Designing a nanobody against a mycobacterial secreted protein

The target is the large secreted protein from Mycobacteriaceae: MRTLLALTAAVLAVSTAPAASAETAVLPERPGGAGVVFTDNPAIVDPLPMRAESFSRVADDRAVAVHFTTGTPQCYGVHATVAETPETVTVDLRSGTLPEAVGQACILIAVAGTVDVPLQNPLGARQVLTAF

The starting nanobody, numbered sequentially along its chain: QVQLVESGGGLVQPGGSLRLSCAASRSISSFYLVGWYRQAPGKERESVASHYSGDSIDYADSVKGRFTISRDNAKNTVYLQMNSLKPEDTAVYYCTTLRMRGGLVSWGQGTQVTVSS

This is the structural model for those sequences.
Amino acid sequence: MRTLLALTAAVLAVSTAPAASAETAVLPERPGGAGVVFTDNPAIVDPLPMRAESFSRVADDRAVAVHFTTGTPQCYGVHATVAETPETVTVDLRSGTLPEAVGQACILIAVAGTVDVPLQNPLGARQVLTAF
Amino acid sequence: QVQLVESGGGLVQPGGSLRLSCAASRSISSFYLVGWYRQAPGKERESVASHYSGDSIDYADSVKGRFTISRDNAKNTVYLQMNSLKPEDTAVYYCTTLRMRGGLVSWGQGTQVTVSS
């Protein structure tokens, strides 16, 4: 007579902490502009919190196009993360120096930029916030 | 982040001159690049004058020979001397800084320049 051992796996729900930022604000929705397209770059050096200016929806609703101002893409990059709840999407946007540009002279050009920030869930009717 | 306050705007006749000032809340000499932008009603914000590293200065074609950017590092102040003003120079003028490490851009609240008869 064989006894069946049922193994119950307890799944611990690990809540993610909010982005490490001092403040948040509502990120207004604006039509997409002719800004320079940046690619998210987690390798930027000396990343600093940066207030996003606006966002636009993308066709599949599984990302937001986040609009900002930074320096030239030859010297500077951005890194974005999100914190999602059922009611909100909070964008933590950072500006930093490209690794290959560290120690180089850079030109002051204020660049209107955009970066697509993927979401785990469709945006839907959720409010978008900028952390900074 | 640097706080910037512009002053010196106003109403002036065509052919006239103005000098804009921009006071910075901290030292900007070795850490920041400085410039001026403007935005006319119904138009996009545009670069007017920028310092580059290595003391180069770039001016918009529409203002070359008429406008001069300068800075006084001891006073943490940036200037824009505007000569031979034209009606198309009517705009809000913004002092702008770029933090060389990190690329953060700061703007002042702007000062209105109106060139009209």

All structures and binding changes here are computed predictions, not measurements.

Do H51→A, S53→W and G102→R together strengthen or weaken the complex? They are predicted to weaken it greatly, so the starting design remains the incumbent. In CDR2, H51 grazes target L108 and S53 hydrogen-bonds to the backbone of target C106, while CDR3's G102 bonds through its backbone to target S95, G96 and T97. The variant cannot be placed reliably. Bulky replacements may crowd these close approaches, but no single swap can be blamed.

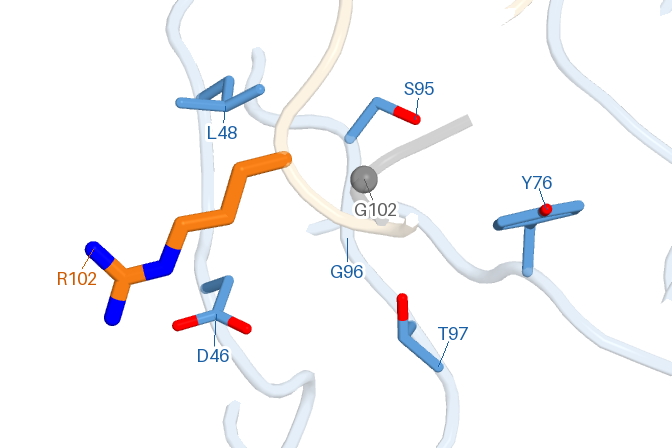
G102→R laid onto the earlier pose near target S95, G96 and T97, with the old residue gray, the new one orange and the target blue. These views use one predicted model apiece and draw its polar contacts as dashes; the description keeps to bonds found in a majority of the models.

After S53→H, M100→R and G102→A, does the binder attach better than before? Yes, it is predicted to attach better, and this variant becomes the incumbent. A102 keeps the backbone bonds to target S95 and G96 and adds contact with target L48, suggesting room for a methyl group. R100 retains methionine's backbone bond to target Y76, while H53 loses serine's contacts. The binder's S50 and R101 gain bonds to target L108 and T97, respectively.

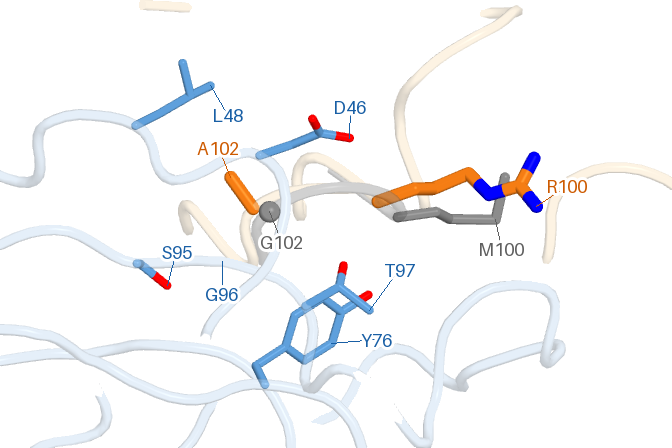
G102→A and M100→R with target L48, Y76, S95 and G96.

Would the binder bind better or worse after Y52→D, A102→H and G103→V? Far worse, by prediction, with no dependable pose. In the incumbent, CDR2's Y52 rests against target I107, and G103 bonds through its backbone to target T70 and G71. Putting charge beside a hydrophobic residue could hurt, as could enlarging two small residues where CDR3 hugs the target.

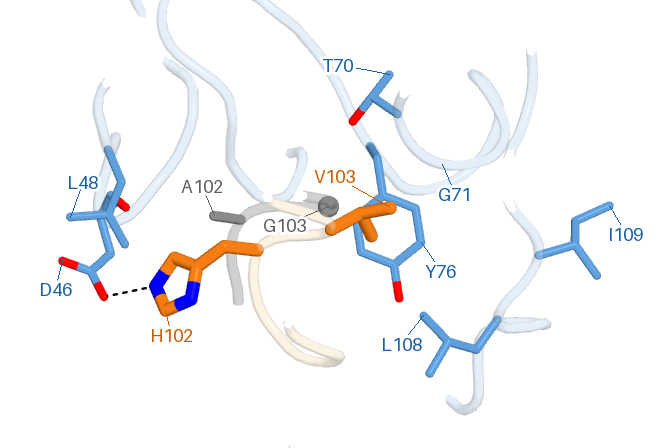
A102→H and G103→V with target L48, T70, G71 and Y76.

Is G103→A alone affinity-enhancing, affinity-reducing or neutral? It is predicted to enhance affinity, and it is kept. Glycine's backbone bonds to target T70 and G71 give way to alanine's contact with target Y76, and the pose shifts. The binder's Y32 now meets target L108 and its R45 forms a salt bridge with target E53, while its Y37 and S50 lose hydrogen bonds. The benefit may come from the methyl group's fit, the repositioning, or both.

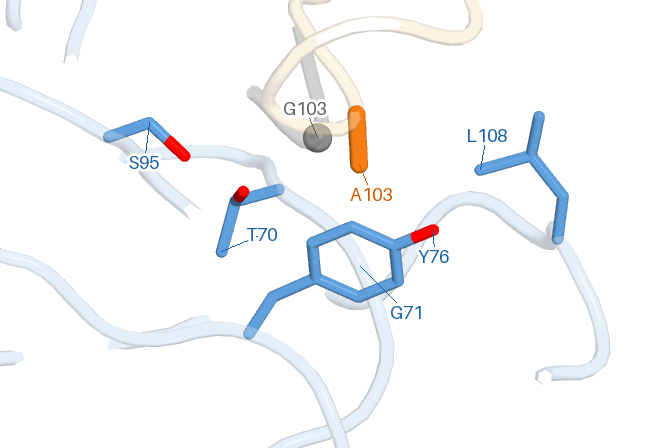
G103→A with target T70, G71 and Y76.

If only improved binders are worth making, does a variant with S29→T, L98→M and L104→K qualify? It doesn't; predicted binding goes down, and the incumbent stays. Position 29 in CDR1 has no steady contact either way. In CDR3, M98 extends leucine's reach from target L108 to I109 and A110, and K104 trades contact with target M50 for a bond to the backbone of target P49. The binder's R101, however, loses its hold on target D46 and P47, which may outweigh those gains.

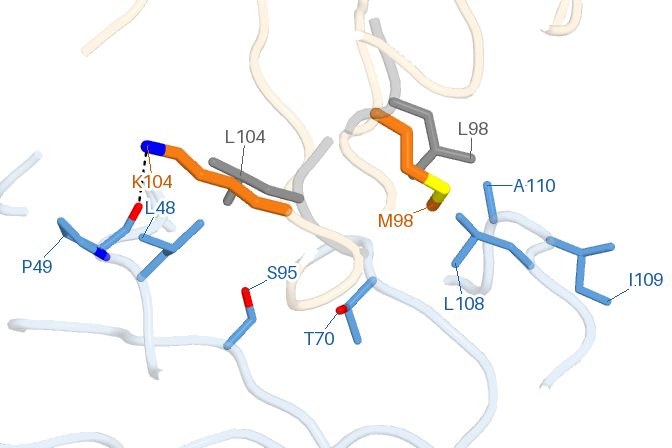
L104→K and L98→M with target L48, P49, L108, I109 and A110.

Might the D55→G variant be expected to bind more poorly? No, predicted binding is similar, and the incumbent is unchanged. Neither residue at this CDR2 position steadily touches the target, which probably explains why removing the charge matters so little.

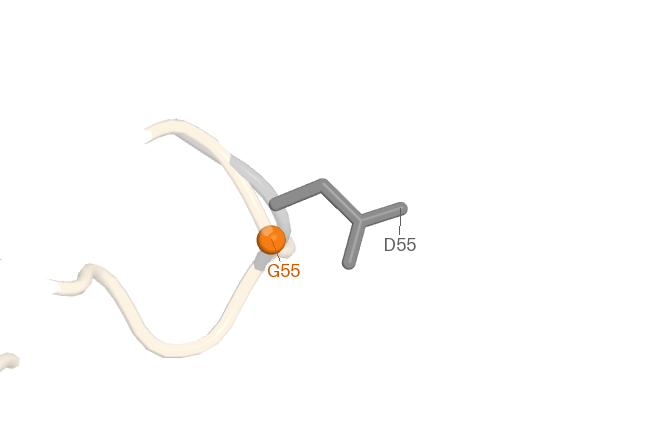
D55→G, with no target residue close enough to be drawn.

Do Y32→H, V34→M and A102→P strengthen or weaken the complex? They weaken it sharply in the prediction, leaving no trustworthy pose. In CDR1, Y32 had leaned on target L108, while V34 had no steady contact. A102 had made backbone bonds to target T70 and S95. Proline lacks an amide hydrogen and restricts the backbone, making it a plausible culprit, though the swaps are not separated.

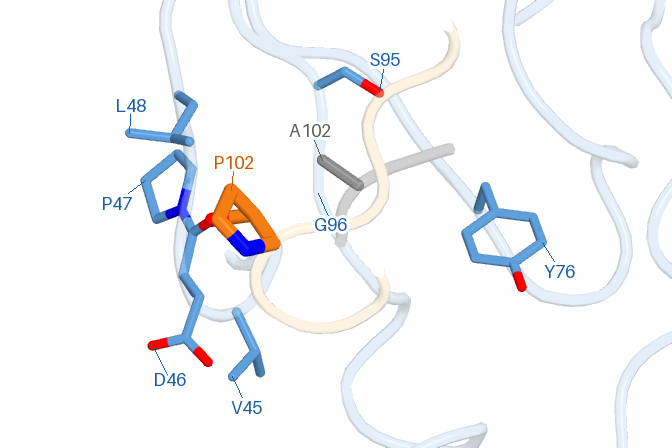
A102→P with target L48, Y76, S95 and G96.

After Y32→E, D55→G and L98→M, does the binder attach better? Yes, predicted attachment improves, and all three are carried forward. E32 still touches target L108, G55 makes no steady contact, and M98 again spans target L108, I109 and A110. The binder's Y37 regains its bond to the backbone of target A110 and its Y52 bonds to that of target L108, although the salt bridge to target E53 disappears. A closer fit along this hydrophobic stretch may explain the gain, but L98→M also appeared in a losing variant, so it cannot take the credit alone.

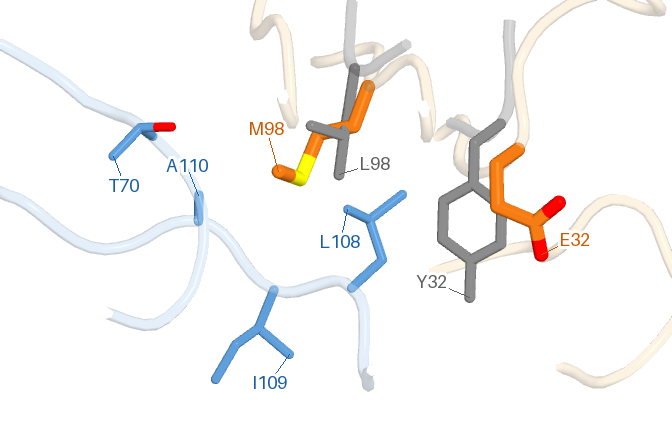
L98→M and Y32→E with target T70, L108, I109 and A110.

Would binding be better or worse after H53→S, G54→D and L104→K? Better, by prediction, making this the incumbent. CDR2 positions 53 and 54 have no steady target contact before or after. K104 gives up leucine's contacts with target L48 and M50 for a hydrogen bond to the backbone of target P49. The binder's Y52 settles against target L108 as its E32 withdraws. Since L104→K has now accompanied both a loss and a gain, its value may depend on the other swaps.

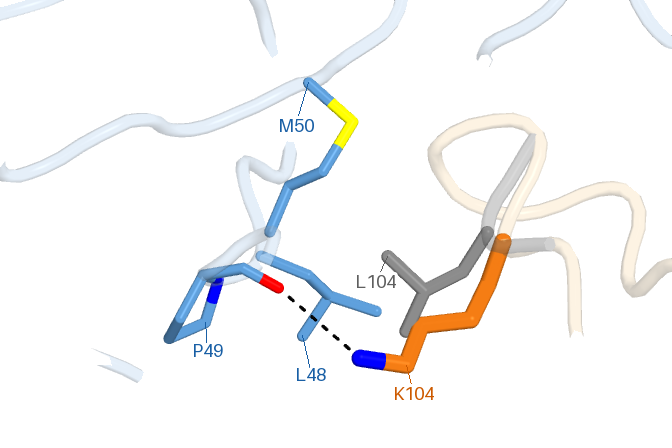
L104→K with target L48, P49 and M50.

How should a variant with R101→V, K104→Q and V105→Y be classified? As strongly affinity-reducing in the prediction, with its placement uncertain. In the incumbent, R101 bonds to the backbone of target D46 and P47, K104 to that of target P49, and V105 sits against target T69 and A110. A valine side chain cannot donate hydrogen bonds, and tyrosine may be too large for position 105.

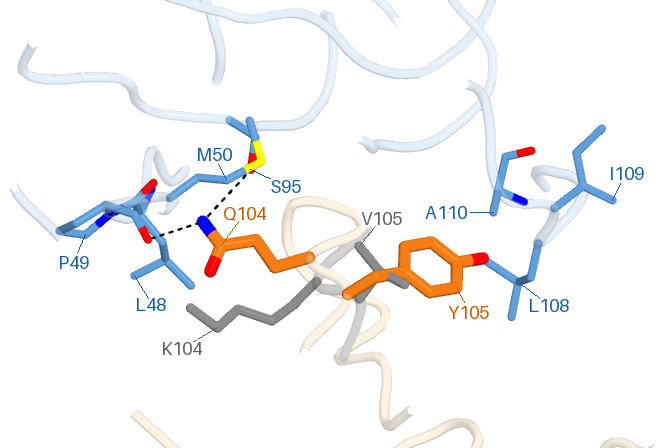
V105→Y and K104→Q with target L48, P49, I109 and A110.

Does R100→V qualify as an improvement? It doesn't; predicted binding falls steeply. The backbone bond to target Y76 survives, but the bond that arginine's side chain by now makes to the backbone of target C106 is lost, as is the contact between framework W107 and target A110. Methionine served here at the start without that side-chain bond, so valine's short, branched shape may also be at fault.

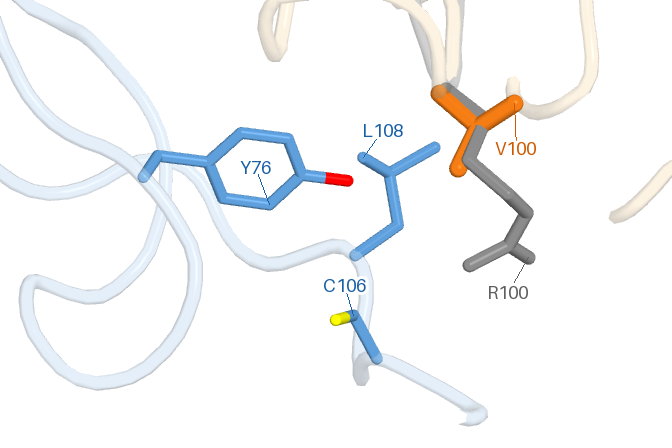
R100→V with target Y76, C106 and L108.

Might Y52→F, R100→E and A102→P be expected to give poorer binding? Yes, much poorer binding is expected, and no reliable pose emerges. Phenylalanine lacks the hydroxyl with which Y52 bonds to target L108, glutamate cannot replace arginine as a donor to target C106, and proline constrains the backbone beside target S95. Any of these could contribute.

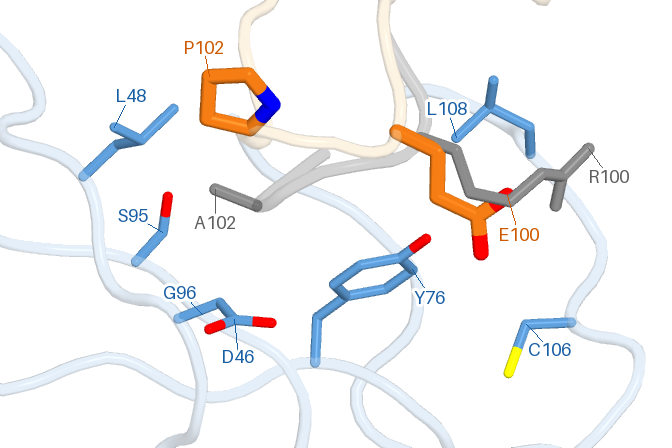
A102→P and R100→E laid onto the earlier pose, with target Y76, S95 and C106.

Does Y52→E strengthen or weaken the complex? It weakens it greatly, according to the prediction. Tyrosine both lies against target L108 and bonds to its backbone, whereas glutamate only brushes target L108 and I109. The binder's Y37 also loses target A110, and its R101 loses the bond to target D46. New contacts from CDR3 to target T70 and L108 evidently do not compensate.

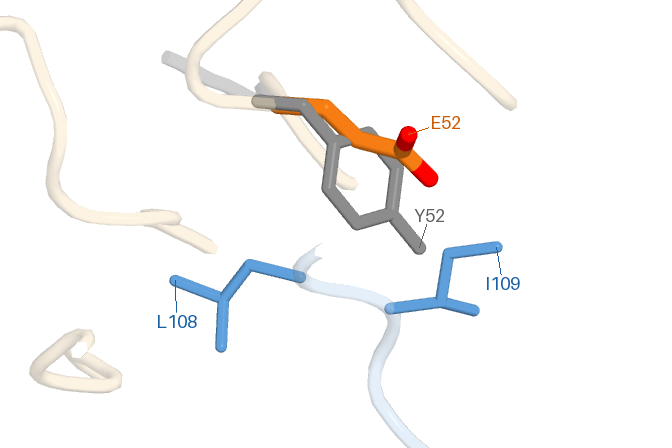
Y52→E beside target L108 and I109, with the old binder laid onto the new pose.

After R99→V, R100→M and A102→Q, does the binder attach better? No, it is predicted to attach far less well, and its position is unresolved. R99 had only skimmed target L108. Returning to methionine removes the donor for target C106, and glutamine needs more room than alanine between target L48 and S95. Crowding is plausible but unproven.

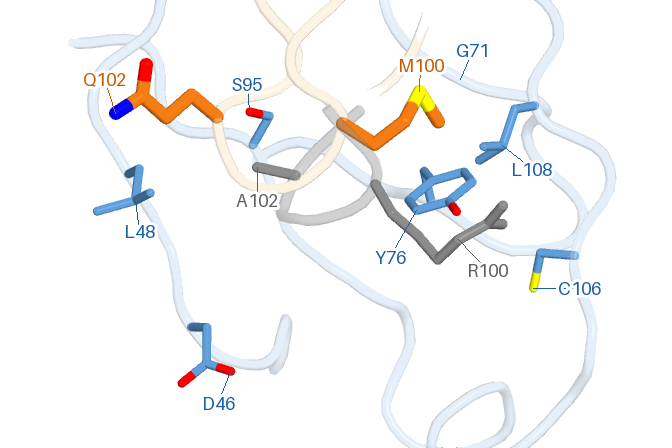
A102→Q and R100→M with target L48, Y76, S95 and C106.

Would the binder bind better or worse after Y52→Q? Much worse, the prediction says. Glutamine makes no steady target contact, and a new touch between the binder's K104 and target L48 does not make up for it. Because a neutral side chain fails as glutamate did, the likely problem is losing tyrosine's ring and hydroxyl at target L108, rather than charge alone.

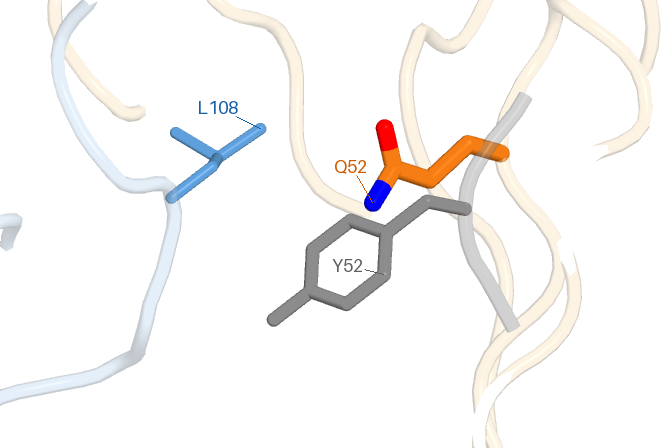
Y52→Q beside target L108.

Is the combination of E32→Y, Y52→V and A102→L affinity-enhancing, affinity-reducing or neutral? It is predicted to reduce affinity severely, with no credible pose. E32 had scarcely reached target L108, and tyrosine was tolerated there earlier. Suspicion falls more on V52, which lacks tyrosine's reach and hydroxyl, and on L102, which adds bulk beside target L48 and S95.

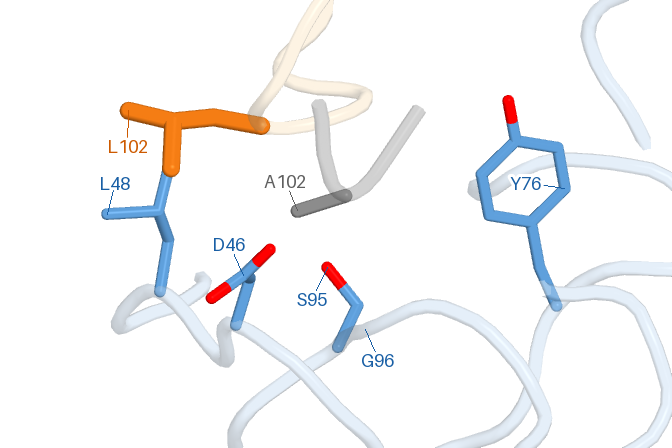
A102→L laid onto the earlier pose, with target L48, Y76, S95 and G96.

Does a variant with R100→Y, A102→L and V105→I qualify as an improvement? It doesn't; predicted binding drops heavily, and the binder cannot be positioned with confidence. The swaps replace the arginine that bonds to target C106, enlarge the alanine by target S95, and lengthen the valine against target T69 and A110. Every variant with more than alanine at 102 has fared badly, suggesting a tight space, though each carried other swaps too.

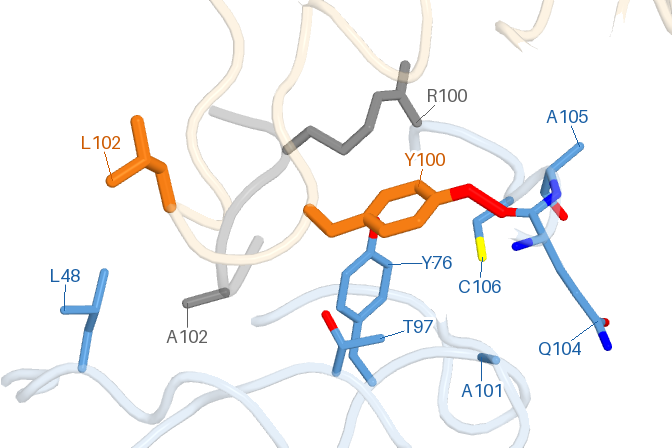
R100→Y and A102→L with target L48, Y76, T97 and C106.

The best design overall is the incumbent produced by H53→S, G54→D and L104→K. It differs from the start by Y32→E, G54→D, D55→G, L98→M, M100→R, G102→A, G103→A and L104→K, and it is predicted to bind far better, with a confidently modelled interface.

Its sequence is: QVQLVESGGGLVQPGGSLRLSCAASRSISSFELVGWYRQAPGKERESVASHYSDGSIDYADSVKGRFTISRDNAKNTVYLQMNSLKPEDTAVYYCTTMRRRAAKVSWGQGTQVTVSS

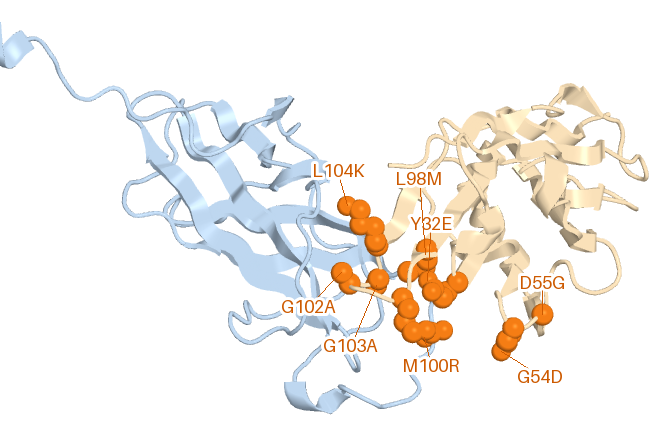
The whole final complex, with the target pale blue, the binder pale orange and side chains that differ from the start as orange spheres.

The predictions favor a binder that covers the target's hydrophobic L108 to A110 stretch and hydrogen-bonds to exposed backbone. On the binder, L33, Y37, Y52, M98, V105 and W107 provide that cover, with both tyrosines also making hydrogen bonds. In CDR3, the favored pattern is long donor side chains around a small center: R100 reaches target C106, R101 and K104 reach the target's D46 to P49 loop, and A102 and A103 fit among target L48, T70, Y76 and S95.

Single swaps give the firmest guidance, favoring tyrosine over glutamate or glutamine at 52, arginine over valine at 100, and alanine over glycine at 103, while position 55 appears permissive. On the weaker evidence of combined swaps, the predictions advise against proline or bulk at 102, anything larger than alanine at 103, losing arginine at 101, and enlarging valine at 105.